# Nanobody substitutions at an interface with ribosomal protein L16

The target is L16, a protein of the 50S ribosomal subunit, from Candidatus Kuenenbacteria. Its site spans a helix, several strands and neighbouring loops, mixing hydrophobic and charged side chains.

Target sequence: MLSPKKMKHRKWHKVAGTSGRVASRNQKISFGSAGMKAMTSGWVNAREIEAVRRVLVRFTRKGGRIWARIFPYKPITAKGGEVGMGKGKGVVDHYVASVLPGMVLFEMDGITMDKMKEAMKLGGHKLSVRTKFVTK

Starting nanobody: QVKLEESGGGLVQAGRSLRLSCAASEHLSSIDAMGWFRQAPGKERESVAVIYWDGSSISYADSVKGRFTISRDNAKKTLYLQMNSLKPEDTAVYYCAALKFSRRLSLSWGQGTQVTVSS

Structure prediction before any mutation:
């Protein structure tokens, strides 16, 4: 379920269940001085999270720190549906996090503000949701 | 990969308490985030409580806020979920999960422990 062009899902999708809703938690920078905030809703998979990590790590090679604030907890089957974890069944293809507008997704500190802004811009391009740079 | 083993589930009467434990195979200081998640039959898995890094940031689902407390014991390599004032809607399989982010993203899950709350 998703913005469905890639997953061939139809009119009902888990992503649609978040339409019009905004985050009620994880809305503020808690660890670093800057971060990226979701501006749209969607599923963000572990591969996307890893891609963001790779971008952000490049910017902290000489110092700095990164925090991931989203946790990809929903198991998805190869058929693109969420799977129930249970005894004897559950062929998991990948995991996703449900993201709502207003959620802080990643945080950073320990480098210049200009570099953090660039890092978050490039990192945000790895995600299937739109993001905005935010500061504490 | 971190190995996780949950324990402490069971059948309990509404209004009572239960404490879940999740034993990790390594020191918790090497783990970037840990959390409790639950899934009832026919429902989507949901986040219950997540604790980040040094424990200074904790996130709870609205439905458990004020009733559940996540904590950890670094010496015992154990994550806890104290569940007070249990309700029938808390009935689910509870999973412990660990996320390591720094070198390569690694997501580990426990096997789950059943919690059943009778009215």
């Amino acid at each position: 379920m998703l913005s469905p062009k890639k997953m061939k899902h139809r009119k009902w999708h888990k992503v649609a269940g978040t339409s019009g809703r905004v985050a009620s938690r994880n809305q503020k920078i808690s660890f670093g001085s800057a971060g990226m905030k979701a501006m749209t809703s969607g599923w963000v998979n572990a591969r996307e999270i890893e891609a963001v990590r790779r971008v952000l790590v490049r910017f902290t090679r000489k110092g700095g720190r990164i925090w991931a604030r989203i946790f990809p907890y929903k198991p998805i089957t190869a058929k693109g549906g969420e799977v129930g974890m249970g005894k004897g069944k559950g062929v998991v293809d990948h995991y996703v996090a449900s993201v709502l507008p207003g959620m802080v997704l990643f945080e950073m500190d320990g480098i210049t503000m200009d570099k953090m802004k660039e890092a978050m811009k490039l990192g945000g391009h790895k995600l299937s949701v739109r993001t905005k740079f935010v500061t504490k | 990969q971190v190995k996780l083993e949950e324990s402490g589930g069971g059948l309990v009467q509404a209004g009572r308490s239960l404490r879940l434990s999740c034993a990790a195979s390594e020191h918790l200081s090497s783990i970037d985030a840990m959390g409790w998640f639950r899934q009832a039959p026919g429902k989507e898995r949901e986040s219950v409580a997540v604790i980040y890094w040094d424990g200074s940031s904790i996130s709870y689902a609205d439905s458990v806020k004020g009733r559940f407390t996540i904590s950890r014991d670094n010496a015992k390599k154990t994550l806890y979920l104290q569940m007070n004032s249990l309700k029938p809607e808390d009935t689910a399989v509870y999973y412990c999960a660990a996320l390591k982010f720094s070198r390569r993203l690694s997501l580990s899950w426990g096997q789950g422990t059943q919690v059943t709350v009778s009215s």

All structures and outcomes here are computed, with no experimental measurements behind them. Numbering is sequential along each chain, without an antibody scheme. Substitutions are always in the nanobody, and each trial builds on the current lead, initially the starting design, and is compared with it.

## CDR2 and CDR3 at the hydrophobic surface

Trial 1 puts phenylalanine in place of Trp53 and proline in place of Leu99, and predicted binding is much weaker. Trp53 lies against target Phe31 and Trp67, and Leu99 against target Phe71. The variant cannot be placed reliably, though proline may distort the CDR3 backbone.

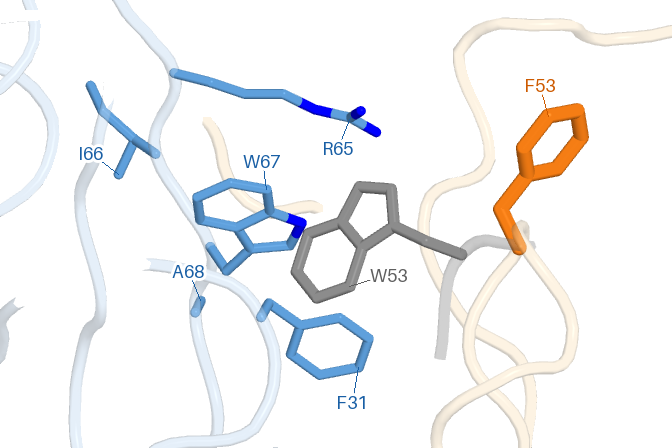
Phenylalanine in place of Trp53, overlaid on the earlier pose near target Phe31 and Trp67, with the old side chain gray, the new orange and target residues blue. In every panel, a dashed line is a polar contact in that particular model; the text goes by what most predictions agree on, which may be fewer bonds.

With glycine in place of Tyr52 and histidine in place of Leu99, trial 2 scores far below the current lead. Glycine removes a ring that contacts target Phe31 and Arg69, while histidine brings polarity to the spot beside target Phe71. No dependable pose emerges.

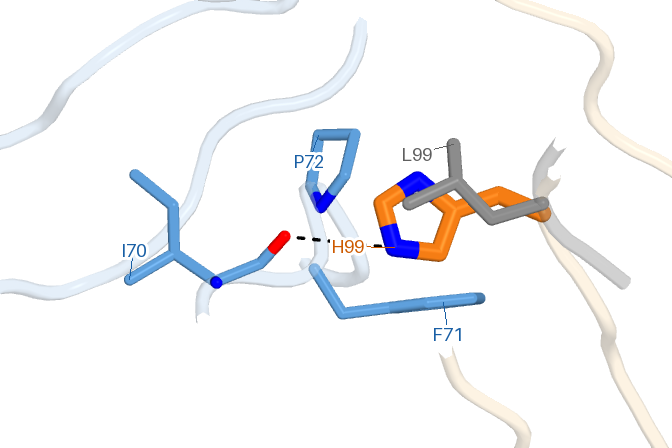
Histidine in place of Leu99, near target Ile70, Phe71 and Pro72.

Trial 3 uses alanine in place of Ser57 and phenylalanine in place of Leu105, and the modelled interaction gets weaker. Ser57 touches target Phe31, and Leu105 nestles against Ala46, Ile49 and Glu50 of the target helix. A ring may fit poorly there, but the new pose is too uncertain to tell.

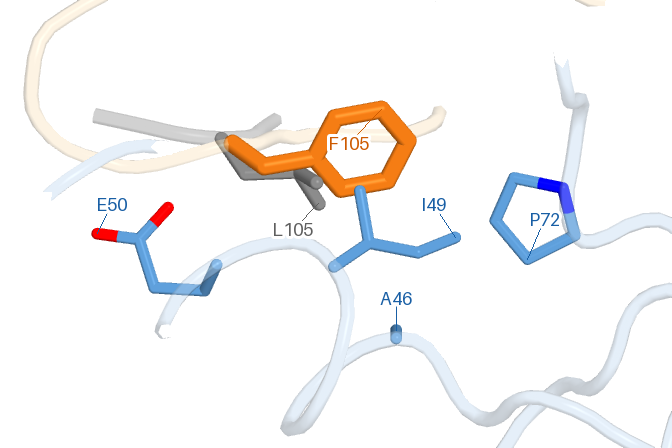
Phenylalanine in place of Leu105, overlaid on the earlier pose beside target Ala46, Ile49 and Glu50.

Leucine in place of Tyr52 and glycine in place of Ser56 make trial 4 less likely to bind, by the model. Ser56 only grazes target Phe31, so losing the flat ring at 52 is the likelier cause, although the variant has no reliable placement.

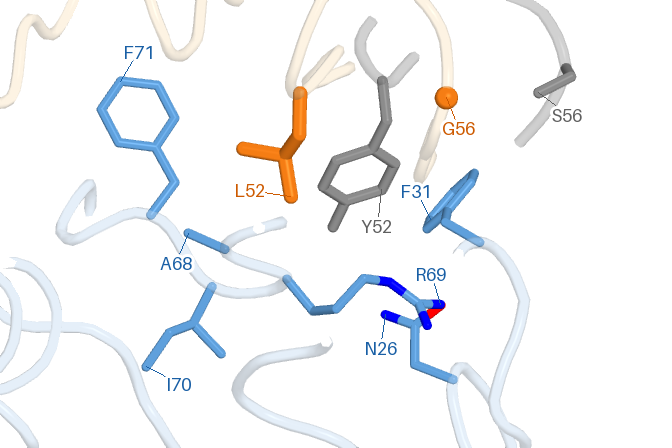
Leucine in place of Tyr52 and glycine in place of Ser56, near target Phe31 and Arg69.

Trial 5 combines serine in place of Trp53, proline in place of Ser57 and glycine in place of Arg103, and predicted binding is weaker. The nanobody shifts, leaving positions 53 and 103 without stable contacts and Pro57 against target Trp67. CDR3 gains some packing, but Tyr52 loses its hold on target Phe31 and Arg69.

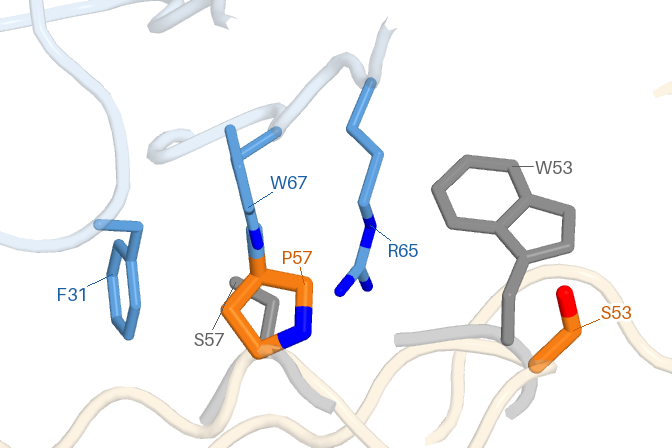
Proline in place of Ser57 and serine in place of Trp53, near target Phe31 and Trp67, with the old binder overlaid on the new pose.

In trial 6, phenylalanine in place of Tyr52 and glycine in place of Leu107 leave the modelled interaction much weaker, with no trustworthy pose. The first removes just a hydroxyl. The second strips a side chain that covers target Phe71, Pro72 and Tyr95, plausibly the greater loss.

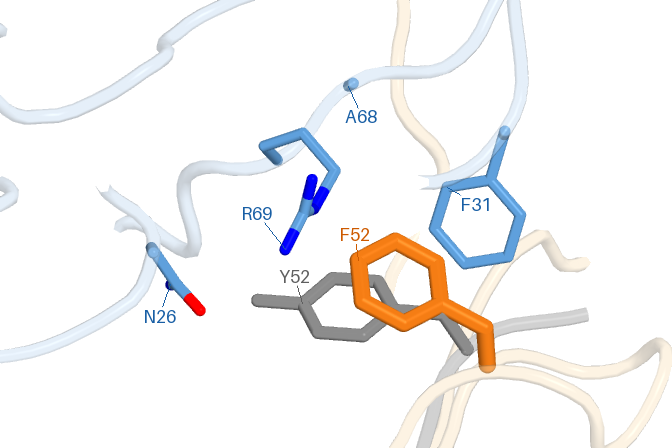
Phenylalanine in place of Tyr52, overlaid on the earlier pose near target Phe31 and Arg69.

Trial 7, with phenylalanine in place of Leu99 and glutamate in place of Phe101, scores far below the current lead. Phe101 sits among target Ile49, Arg53, Ile66, Ala68 and Phe106. Burying a charge in that mostly hydrophobic pocket is probably costly, though the unsettled pose cannot confirm it.

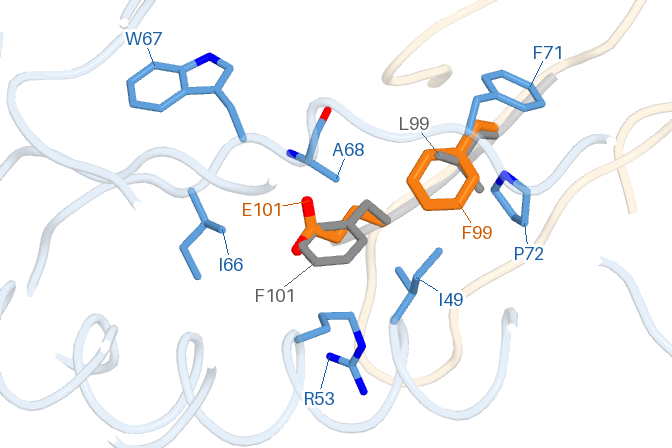
Glutamate in place of Phe101 and phenylalanine in place of Leu99, overlaid on the earlier pose near target Ile49, Ile66 and Phe71.

Trial 8 puts glycine in place of Ser56 and methionine in place of Leu99. Predicted binding is much stronger, and this becomes the current lead. Methionine meets target Phe71 as leucine does, and Gly56 brushes target Ser30 as well as Phe31. Such similar contacts do not explain the gain, though a flexible methionine may fit the ring more closely, or glycine may ease the CDR2 turn.

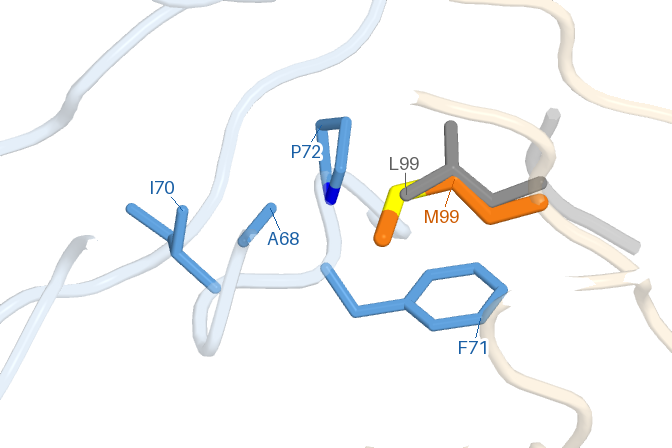
Methionine in place of Leu99, near target Phe71 and Pro72.

## Around the CDR2 turn

With leucine in place of Gly56 and threonine in place of Ser59, trial 9 is far less likely to bind, by the model. Leu56 finds no lasting contact, and Thr59 merely skims target Asn26 and Arg69. The current lead's hydrogen bond from Ser57 to target Arg69 disappears, suggesting that extra bulk disturbs the loop.

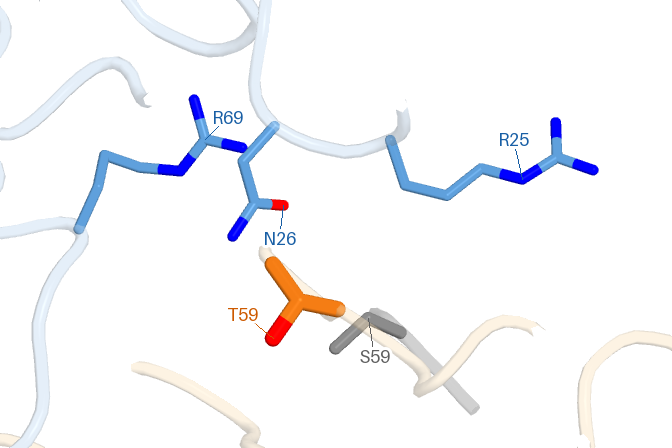
Threonine in place of Ser59, near target Arg25, Asn26 and Arg69.

Trial 10 brings phenylalanine in place of Tyr52 and glutamine in place of Ser102. The modelled interaction gets stronger, and both carry forward. Phe52 still rests on target Phe31 and Arg69, without tyrosine's hydrogen bond to the Arg69 backbone. Gln102 keeps the backbone bond to target Arg53 and adds a hydrogen bond to the backbone of target Ile66, which may compensate. This also points to Gly107 as the problem in trial 6.

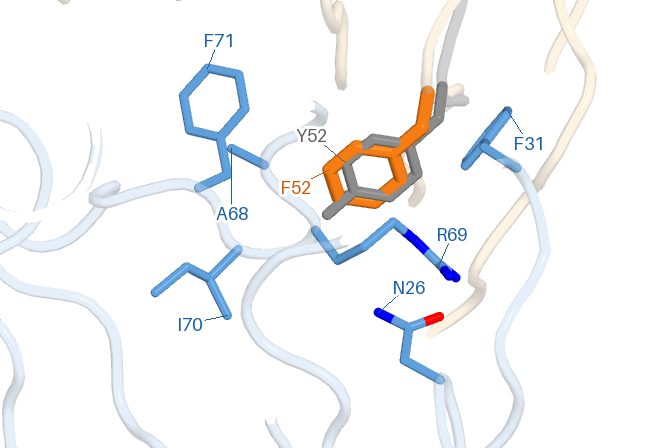
Phenylalanine in place of Tyr52, near target Phe31, Ala68 and Arg69.

Trial 11 has phenylalanine in place of Ile31, glycine in place of Trp53 and tryptophan in place of Arg103. It scores above the current lead and replaces it. Position 31 in CDR1 still makes no consistent contact, and Trp103 keeps the backbone bond to target Arg53. Gly53 gives up packing on target Phe31, Arg65 and Trp67, while Phe52 gains target Ala68 and Asp62 bonds to target Ser24. The loop may seat better, but no single substitution can be credited.

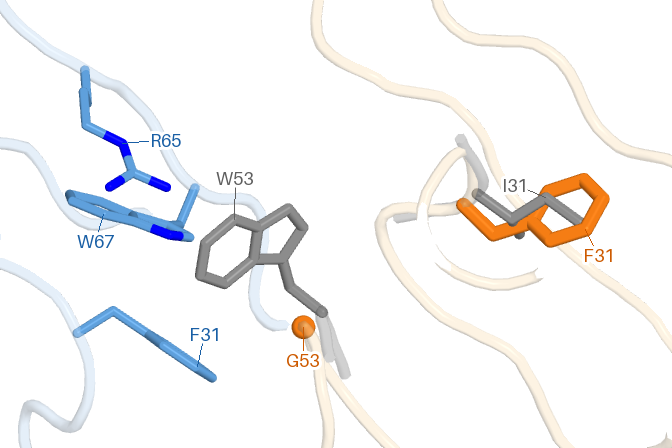
Glycine in place of Trp53 and phenylalanine in place of Ile31, with target Phe31, Arg65 and Trp67.

## The pocket between helix and strands

Histidine in place of Gly53 and methionine in place of Phe101 give weaker predicted binding in trial 12. His53 gains packing on target Phe31 and Trp67, plus a hydrogen bond to the target Ala68 backbone. Met101, however, loses target Ile49, Ile66 and Trp67, and both Gln102 hydrogen bonds vanish. Methionine seems to fill the pocket less well.

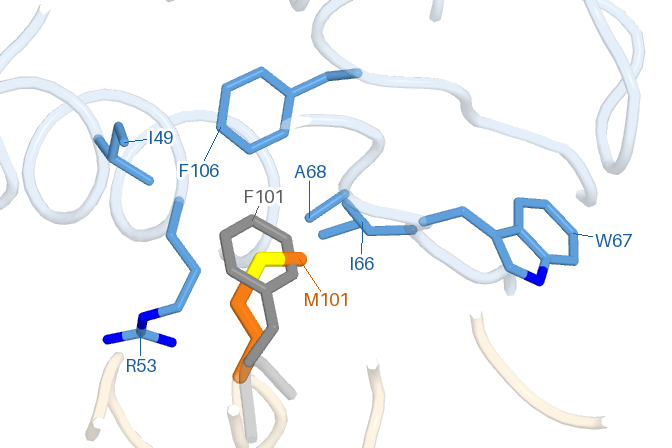
Methionine in place of Phe101, among target Ile49, Arg53, Ile66 and Phe106.

Trial 13 puts aspartate in place of Gly53 and tryptophan in place of Phe101, and the modelled interaction gets much weaker. Asp53 hardly reaches target Arg65 and Trp67. Trp101 keeps only target Ile49 and Arg53 on the helix, as though its larger ring cannot settle against the strands.

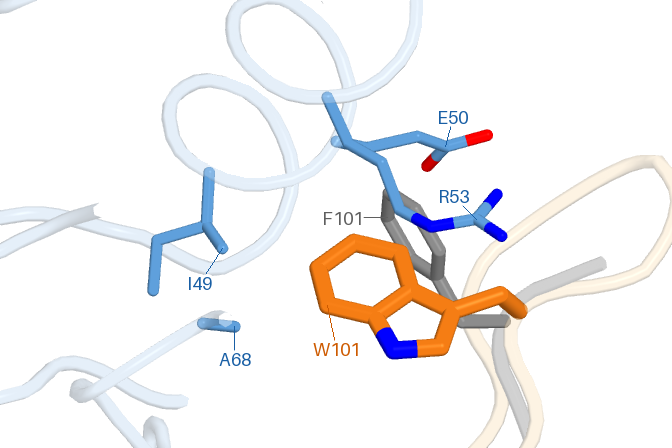
Tryptophan in place of Phe101, near target Ile49 and Arg53, with the old binder overlaid on the new pose.

## Loop flanks and the helix face

With tyrosine in place of both Ser59 and Ala98, trial 14 scores far below the current lead and yields no credible pose. Ser59 lightly touches target Arg25 and Asn26, and Ala98 target Phe71. Two large rings may crowd the interface or distort the nanobody.

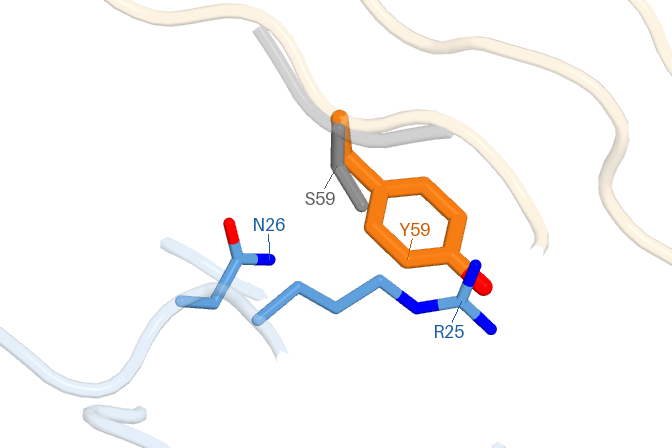
Tyrosine in place of Ser59, overlaid on the earlier pose near target Arg25 and Asn26.

Trial 15 restores tyrosine in place of Phe52 and tryptophan in place of Gly53, and is less likely to bind, by the model. Trp53 meets target Arg65 and Trp67, but the nanobody moves, and position 52 trades target Ala68 and Ile70 for Trp67. New polar links include a salt bridge from Asp32 to target Arg53. They apparently cannot offset losing framework packing on target Tyr73 and Pro75 and the Ser57 bond to target Arg69.

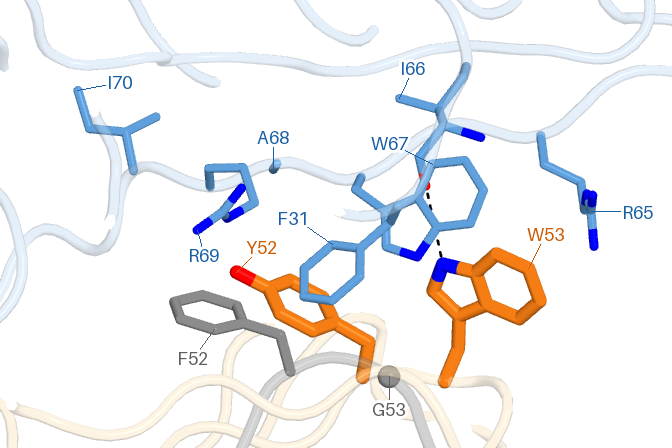
Tyrosine in place of Phe52 and tryptophan in place of Gly53, near target Phe31, Trp67 and Arg69.

Trial 16 combines glutamine in place of Ser57, histidine in place of Arg104 and tryptophan in place of Leu107, and predicted binding is much weaker. Arg104 is peripheral, whereas Ser57 bonds to target Arg69 and Leu107 fits against target Phe71, Pro72 and Tyr95. Enlarging either could cause clashes, but the pose is unresolved.

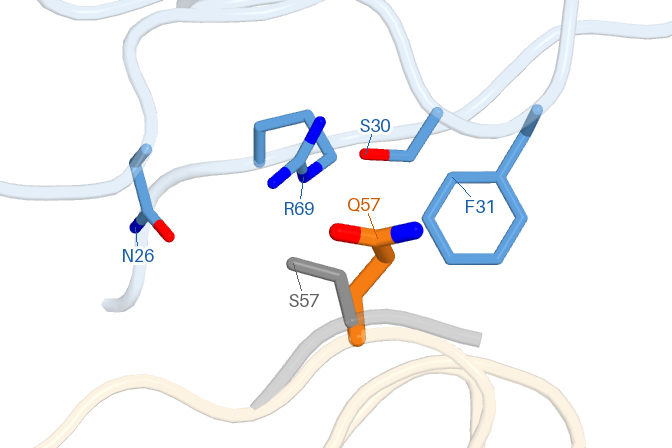
Glutamine in place of Ser57, overlaid on the earlier pose near target Phe31 and Arg69.

In trial 17, threonine in place of Gly56 and glycine in place of Leu105 make the modelled interaction much weaker. The nanobody docks differently, with Thr56 skimming target Arg53, Val57 and Ile66, and Gly105 only grazing target Tyr95. Losing leucine's grip on the helix may release the original orientation.

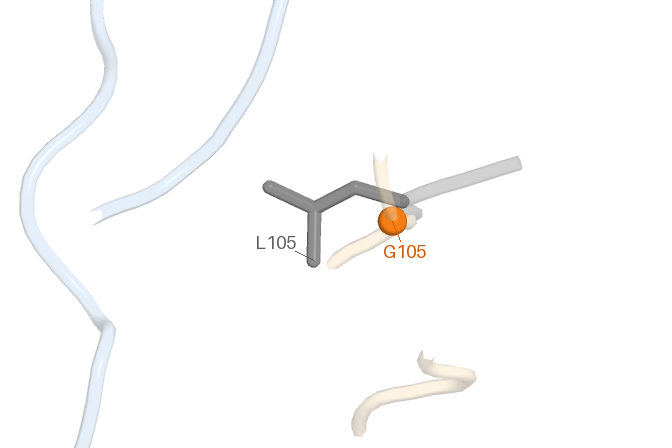
Glycine in place of Leu105, with the old binder overlaid on the new pose and no target residue close enough to draw.

## What the predictions favor

The best design comes from trial 11, carrying Phe31, Phe52, Gly53, Gly56, Met99, Gln102 and Trp103. Its interface is confidently modelled, and its predicted binding is much stronger than the starting design's.

Final nanobody: QVKLEESGGGLVQAGRSLRLSCAASEHLSSFDAMGWFRQAPGKERESVAVIFGDGGSISYADSVKGRFTISRDNAKKTLYLQMNSLKPEDTAVYYCAAMKFQWRLSLSWGQGTQVTVSS

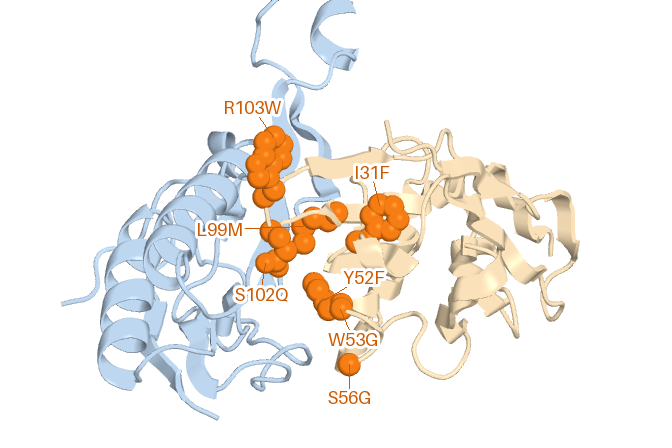
The final complex, with the target pale blue, the nanobody pale orange and side chains that differ from the start as orange spheres.

The predictions favor well-fitted hydrophobic side chains in CDR3: phenylalanine at 101 between helix and strands, leucine at 105 on the helix, and methionine at 99 and leucine at 107 around target Phe71. Framework Phe37, Arg45 and Trp109 cover target Tyr73, while Glu44 pairs with target Lys74. CDR2 does best with an aromatic ring at 52, glycines at 53 and 56, and serine at 57 bonding to target Arg69. Glutamine at 102 adds a link to the target backbone.

Since every trial combines substitutions, these preferences are inferences. They argue against charge or a size change at 101, proline or rings at 99, glycine or bulky rings at 105 and 107, and larger side chains at 56, 57 and 59.